# Shaping a minibinder for a bacterial SnoaL-like domain

The site on this bacterial SnoaL-like domain protein poses a mixed chemical problem. Its strands expose aliphatic and aromatic side chains, bordered by charged residues and polar loops. A binder has to cover the greasy surface without stranding the polar groups around it.

Target sequence: MDKTDANKALVADFVRDVLRGENPDKLPEYIAGEDYIQHNVDIADGLTGLTTAFAAMAEQGVAMVYDKVFKVLGQGNFVLVLGDGEFGGKPVAFYDLFRVADGKIAEHWDIIEEIPAESEWANTNGKL

Starting binder, 64 residues: DKLKELLKEFEKLFKKDPKEAVKKFLKEARSKTRKSKEYLLVFMFFLIKMEKEGKKVDLSDIAD

The two are predicted to dock like this:
């Protein structure tokens, strides 16, 4: 399996197990420990940053629902996931960029964009 | 329009030296400036374009 394909598979499994919640206890298996670099300003660096953020969301009842994965795109160390779902009760598009190093997720950026009510759309194609 | 201009800049740099183009834009995407989101978006659009065109570039050396 070439490196791009392996990295895409790793990130797809992370999304399924952790972000979609099918096996959340696997989080430490995916993340490059405390060297993990986070660019979401609401989440601290490292595995501890992620576990703290997920625990805070669970305690506050804040729903992050990752409904669909539309694309898993990769080039070498970089994997981009395009999905949608809900965040804070609002429909959103998820754009998650990951850098993989040594079989672990080492760095993450995201953009979360609210999807307007369909009645406001100029077309019927959807965001993704 | 800034996104379109940045995308054209990235594509021009990429034709000359793919790894240097990626390094330059990732450095900006890692910055704590307001512009970092625009560079991130350009990089994301580029990855989408590469997938649609069936092209691969070895970015395995780009870590830092």

All structures and binding outcomes here are computer predictions, not measurements.

The starting binder lays its third helix across target L73, L80, Y95 and I111. Its second helix meets target W109 and E107, and its C-terminal tail follows target Q75, N77 and F78. Each round alters the incumbent, the best design so far, and changes always refer to binder residues.

## 1. Position 50

With M50W, the modelled interface improves. This third-helix residue rests against target Q75 before and after, and the indole plausibly offers the glutamine a broader, more rigid surface. The backbone of binder I62 also gains a hydrogen bond to target N77. W50 is carried forward.

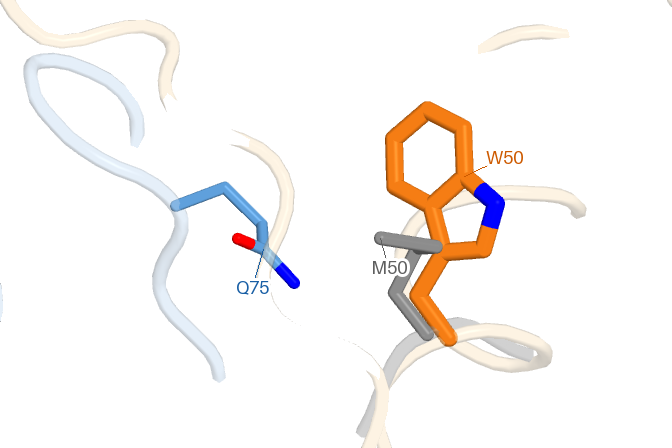
M50W beside target Q75, with the old side chain in gray, the new one in orange and target residues in blue. The close-ups each come from a single predicted structure, whose polar contacts are dashed; the text follows the consensus of the predictions, so the two can differ.

## 2. Positions 41, 47 and 60

L41K, L47M and S60N together improve the modelled interface. In the third helix, L47 touches target Q75 and L80, while the more flexible methionine also reaches G74, F78 and V79. Binder K41 keeps the leucine's packing on target I111. In the tail, N60 retains a backbone bond to target N77, loses one to K3 and settles against G76.

The methionine's wider coverage is an appealing explanation, but it is not isolated, and some contacts elsewhere disappear. All three changes stay.

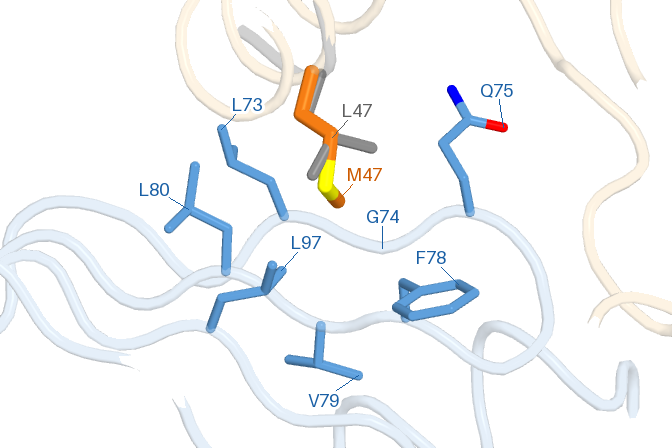
L47M among target G74, Q75, F78, V79 and L80.

## 3. Positions 40, 62 and 63

The modelled interface improves again with L40V, I62V and A63G. In the third helix, V40 keeps target W109 but gives up I111. In the tail, V62 still meets target F78 and adds a backbone bond to N77, while position 63 only grazes R99 either way.

Binder L26 and K37 recover their packing, and L59 forms a backbone bond with target N77. Smaller side chains may let their neighbours settle closer. This variant becomes the incumbent.

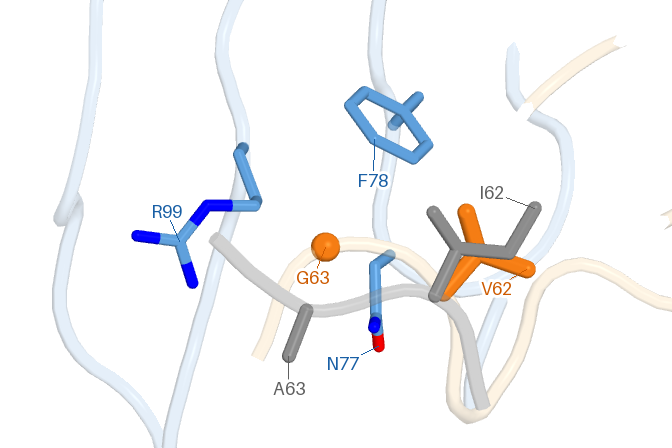
I62V and A63G near target N77, F78 and R99.

## 4. Positions 26, 37 and 59

Combining L26V, K37R and L59Q makes the modelled interface deteriorate. The shorter V26, in the second helix, keeps target F78 but no longer reaches W109. R37, in the third helix, merely brushes target I111, where lysine packs. In the tail, Q59 trades the backbone bond with target N77 for a hydrogen bond to the backbone of Q75. Thinner hydrophobic coverage is a plausible cost, and the incumbent stands.

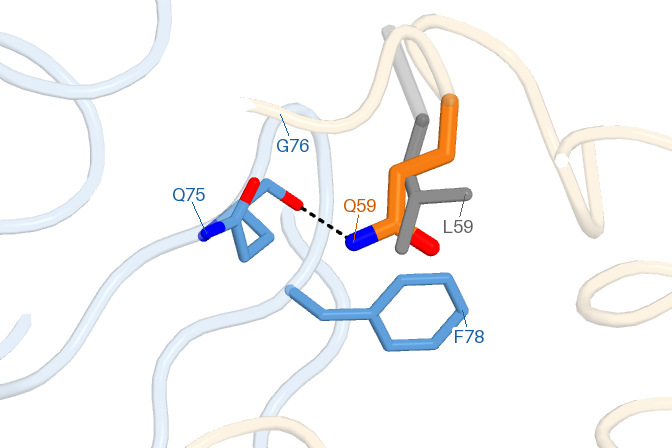
L59Q alongside target Q75, G76 and F78.

## 5. Positions 40, 56 and 62

V40K, K56P and V62I cause the modelled interface to deteriorate sharply. K40 adds contact with target I111 and bonds to the backbone of D110, but it brings a charge to a hydrophobic patch, and binder K37 loses I111. Position 56 has little contact before or after, although proline could constrain the tail, where binder V57 and L59 both lose interactions. I62 keeps the valine's contacts. The cause is unresolved, and nothing is kept.

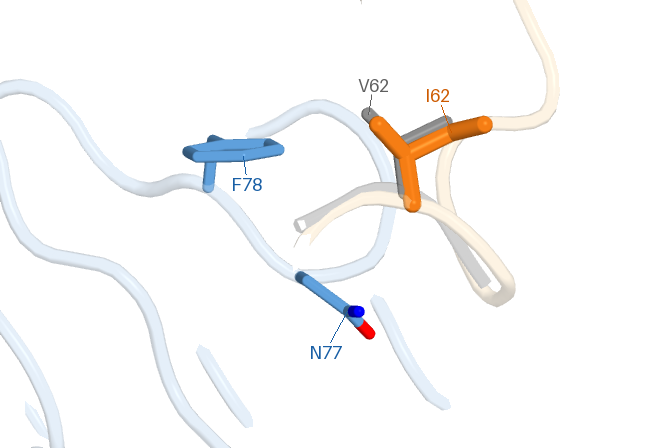
V62I next to target N77 and F78.

## 6. Positions 51, 59 and 63

With E51D, L59F and G63D, the modelled interface deteriorates. D51, in the third helix, still touches target L73, and D63 gains a salt bridge to target R99. F59 packs on target Q75 and F78 as leucine does, but its backbone bond to N77 is gone, as is that of binder N60. A less well seated tail may outweigh the new charge pair. The incumbent remains.

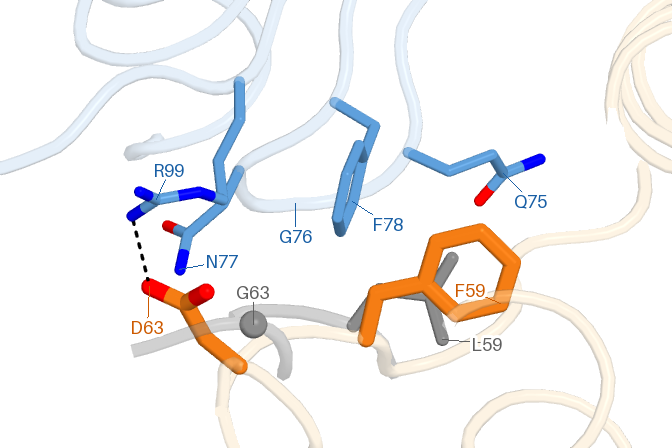
L59F and G63D with target Q75, N77, F78 and R99.

## 7. Positions 43, 60 and 64

F43L, N60D and D64N improve the modelled interface. The terminal D64 has a salt bridge to target R99, whereas N64 hydrogen-bonds to N77, R99 and the backbone of V100, and rests against A101. An amide both donates and accepts hydrogen bonds, which may suit this polar corner.

D60 keeps the asparagine's contacts with target K3 and N77. In the third helix, L43 gives up the phenylalanine's packing on target F78 and L97, so that packing appears dispensable here. All three are adopted, with none tested alone.

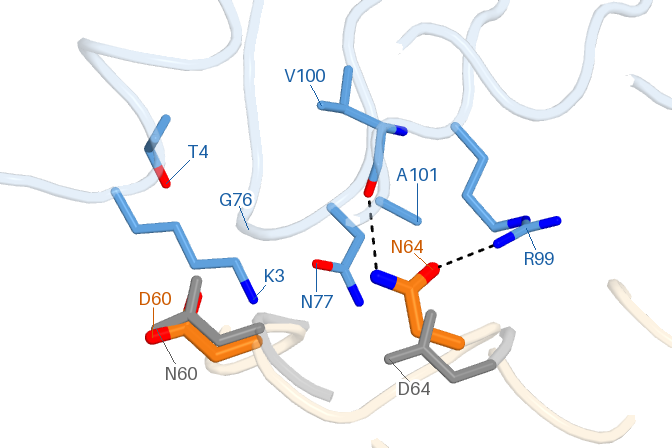
N60D and D64N near target K3, N77, R99, V100 and A101.

## 8. Positions 37, 40 and 60

The modelled interface deteriorates badly under K37V, V40W and D60Q. Valine forfeits K37's salt bridge and hydrogen bond to target D110 and hardly reaches I111. Q60 stays on target K3 but loses the backbone bond to N77.

W40 spreads beyond target W109 to Y95, L97, D110 and I111, yet binder M44 loses I111 and M47 loses Q75. The large ring may be displacing the helix it belongs to. The variant is dropped.

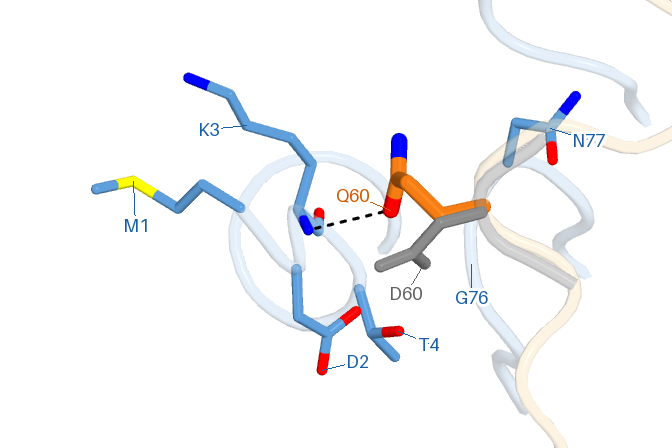
D60Q near target K3, G76 and N77.

## 9. Position 29

A29V alone produces a large deterioration in the modelled interface. This second-helix residue keeps its backbone hydrogen bond to target W109, and valine adds packing on the ring, while binder N64 loses its packing on target R99. These contacts do not explain so large a loss. A branched side chain may crowd this close approach or strain the helix. Alanine stays.

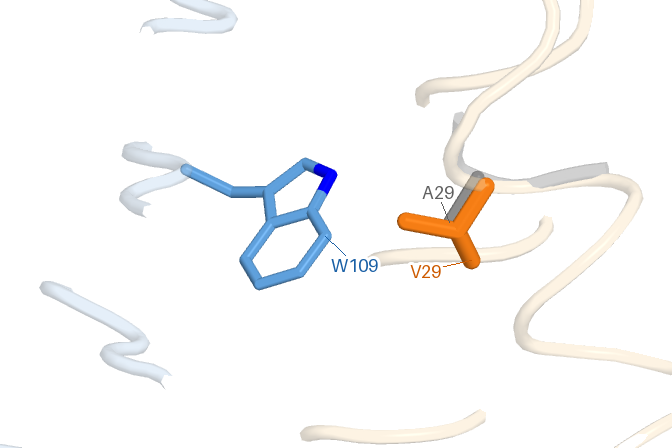
A29V against target W109.

## 10. Positions 32, 35 and 60

K32G, K35I and D60N leave the modelled interface about the same. Neither loop position 32 nor third-helix position 35 has a steady target contact, before or after. N60 reproduces the aspartate's backbone bonds to target K3 and N77, suggesting that negative charge is not essential there. The incumbent is retained.

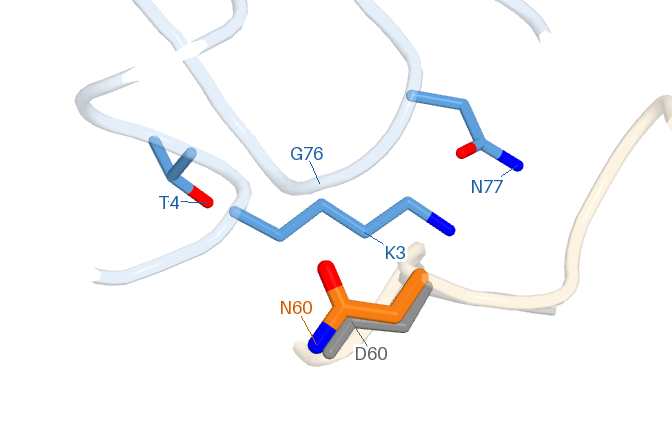
D60N beside target K3, G76 and N77.

## 11. Positions 44, 59 and 62

After M44S, L59F and V62L, the modelled interface deteriorates steeply. M44 spans target L80, Y95, D110 and I111 from the middle of the third helix, while serine reaches only L80, probably leaving hydrophobic surface uncovered. F59 gains target F78 but loses the backbone bond to N77, and L62 loses its hold on both. Helix and tail could each contribute, and all three changes are discarded.

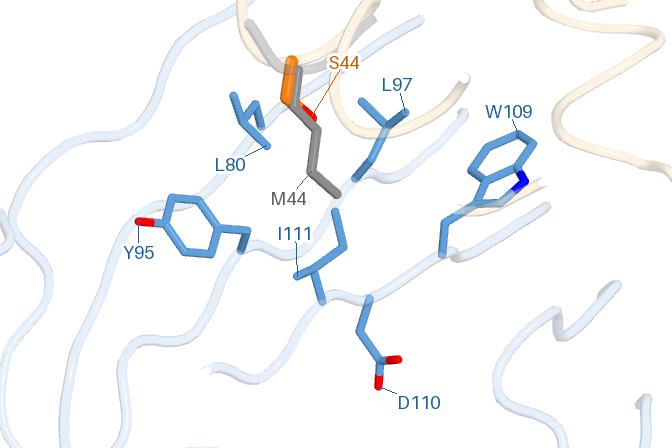
M44S facing target L80, Y95, D110 and I111.

## 12. Positions 47, 61 and 64

M47R, D61Y and N64L make the modelled interface deteriorate so severely that the binder cannot be placed reliably. New contacts therefore cannot be read. The old ones suggest two hazards: arginine puts a charge where methionine lies on target F78, V79 and L80, and leucine cannot make N64's side-chain hydrogen bonds. D61, in the tail, only skims target N77 to begin with. The incumbent holds.

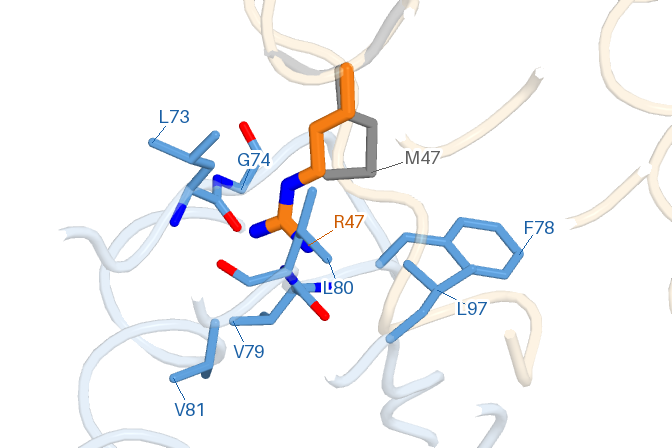
M47R, overlaid on the incumbent's pose, with target G74, F78, V79 and L80.

## 13. Positions 62, 63 and 64

V62I, G63A and N64D restore the original tail end, and the modelled interface deteriorates. I62 loses the backbone bond to target N77 and scarcely meets F78. A63 gains packing on target R99, but D64 makes no lasting contact in place of the asparagine's network. This supports keeping V62, G63 and N64 as a group.

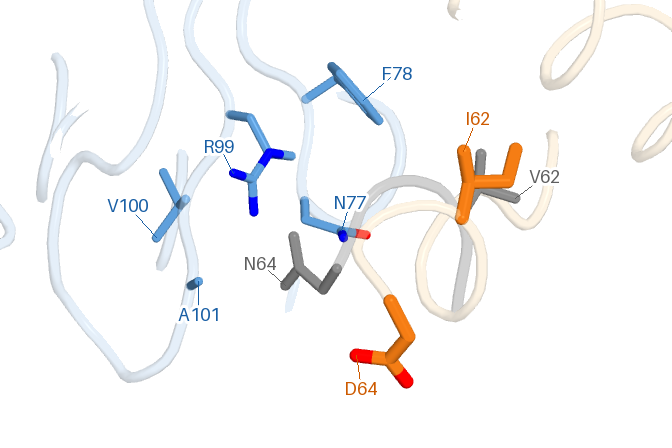
N64D and V62I with target N77, F78, R99, V100 and A101.

## 14. Positions 41, 48 and 51

The modelled interface is essentially unchanged by K41R, I48V and E51D, all in the third helix. R41 keeps target I111 and adds a salt bridge to E113. V48 retains target L73 but loses L80 and L82, and D51 stays on L73. Binder N64 also sheds contacts as L59 gains some. Gains and losses may cancel, and the changes are not adopted.

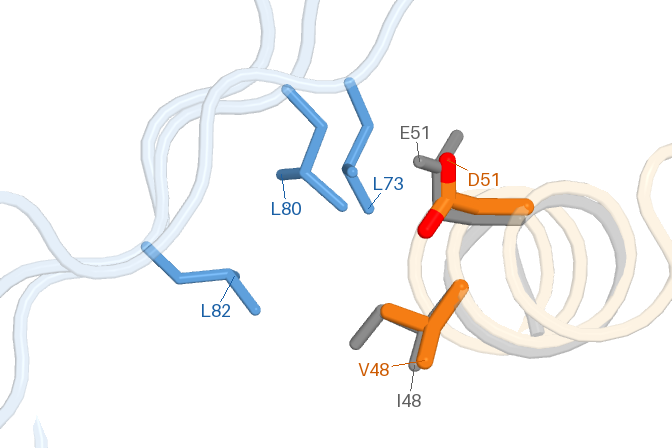
I48V and E51D over target L73, L80 and L82.

## 15. Position 56

K56R makes no clear difference to the modelled interface. Either side chain forms a salt bridge from the tail to target D2, so the two positive residues appear interchangeable. Lysine is kept.

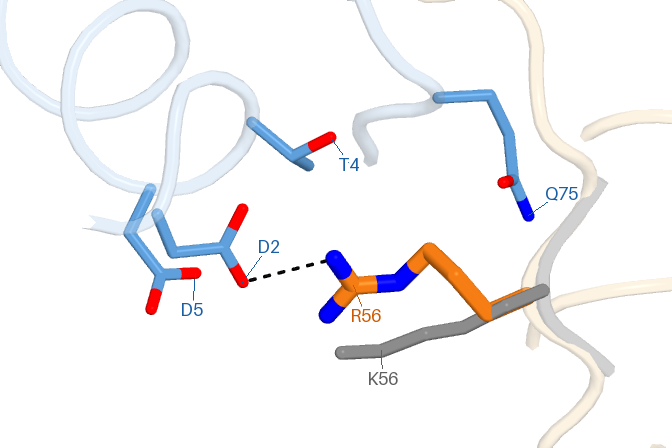
K56R near target D2 and Q75.

## 16. Position 30

With R30E, the modelled interface deteriorates heavily. In the second helix, R30 packs on target H39 and pairs with E107, despite the nearby positive charge of R99. Glutamate keeps H39 but loses the salt bridge and probably repels E107, which seems to matter more than any relief near R99. Arginine stays.

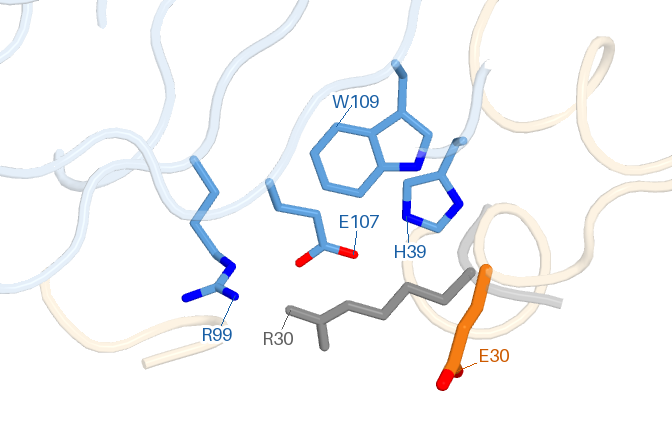
R30E among target H39, R99, E107 and W109.

## What the predictions favor

The best design is the incumbent from round 7, with a confidently modelled interface far better than the starting one. Relative to the start, it carries L40V, L41K, F43L, L47M, M50W, S60D, I62V, A63G and D64N.

Final binder: DKLKELLKEFEKLFKKDPKEAVKKFLKEARSKTRKSKEYVKVLMFFMIKWEKEGKKVDLDDVGN

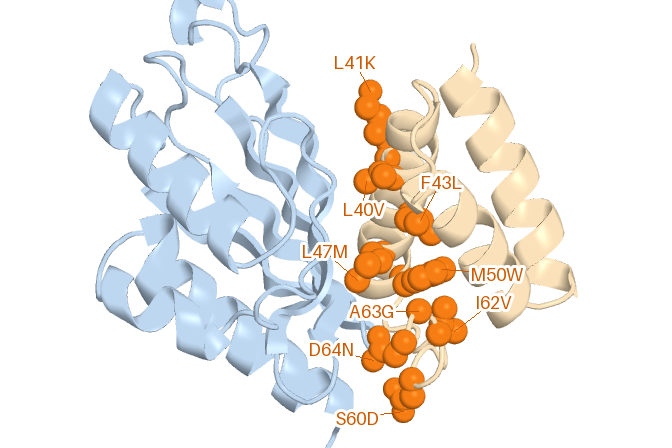
The final complex, with the target in pale blue, the binder in pale orange and side chains that differ from the start as orange spheres.

The clearest evidence comes from single changes. The predictions favor a small alanine at binder position 29 beside target W109, arginine at 30 opposite target E107, and tryptophan at 50 on target Q75. Either lysine or arginine serves at 56, facing target D2.

Grouped changes point, less firmly, to flexible hydrophobic methionines at binder positions 44 and 47 over the strands around target L80. They also favor leucine at 26 and compact valine at 40 against target W109, and lysine at 37 by target D110. In the tail, the preferred combination is L59, aspartate or asparagine at 60, V62, G63 and N64, which together supply backbone and amide hydrogen bonds around target N77 and R99.

The predictions argue against branching at binder position 29 and negative charge at 30. More tentatively, they disfavor bulk or charge at 40, a small polar residue at 44, charge at 47 and tail changes that loosen the hold on target N77. Added contacts alone are a poor guide, since several variants gain them while the modelled interface deteriorates.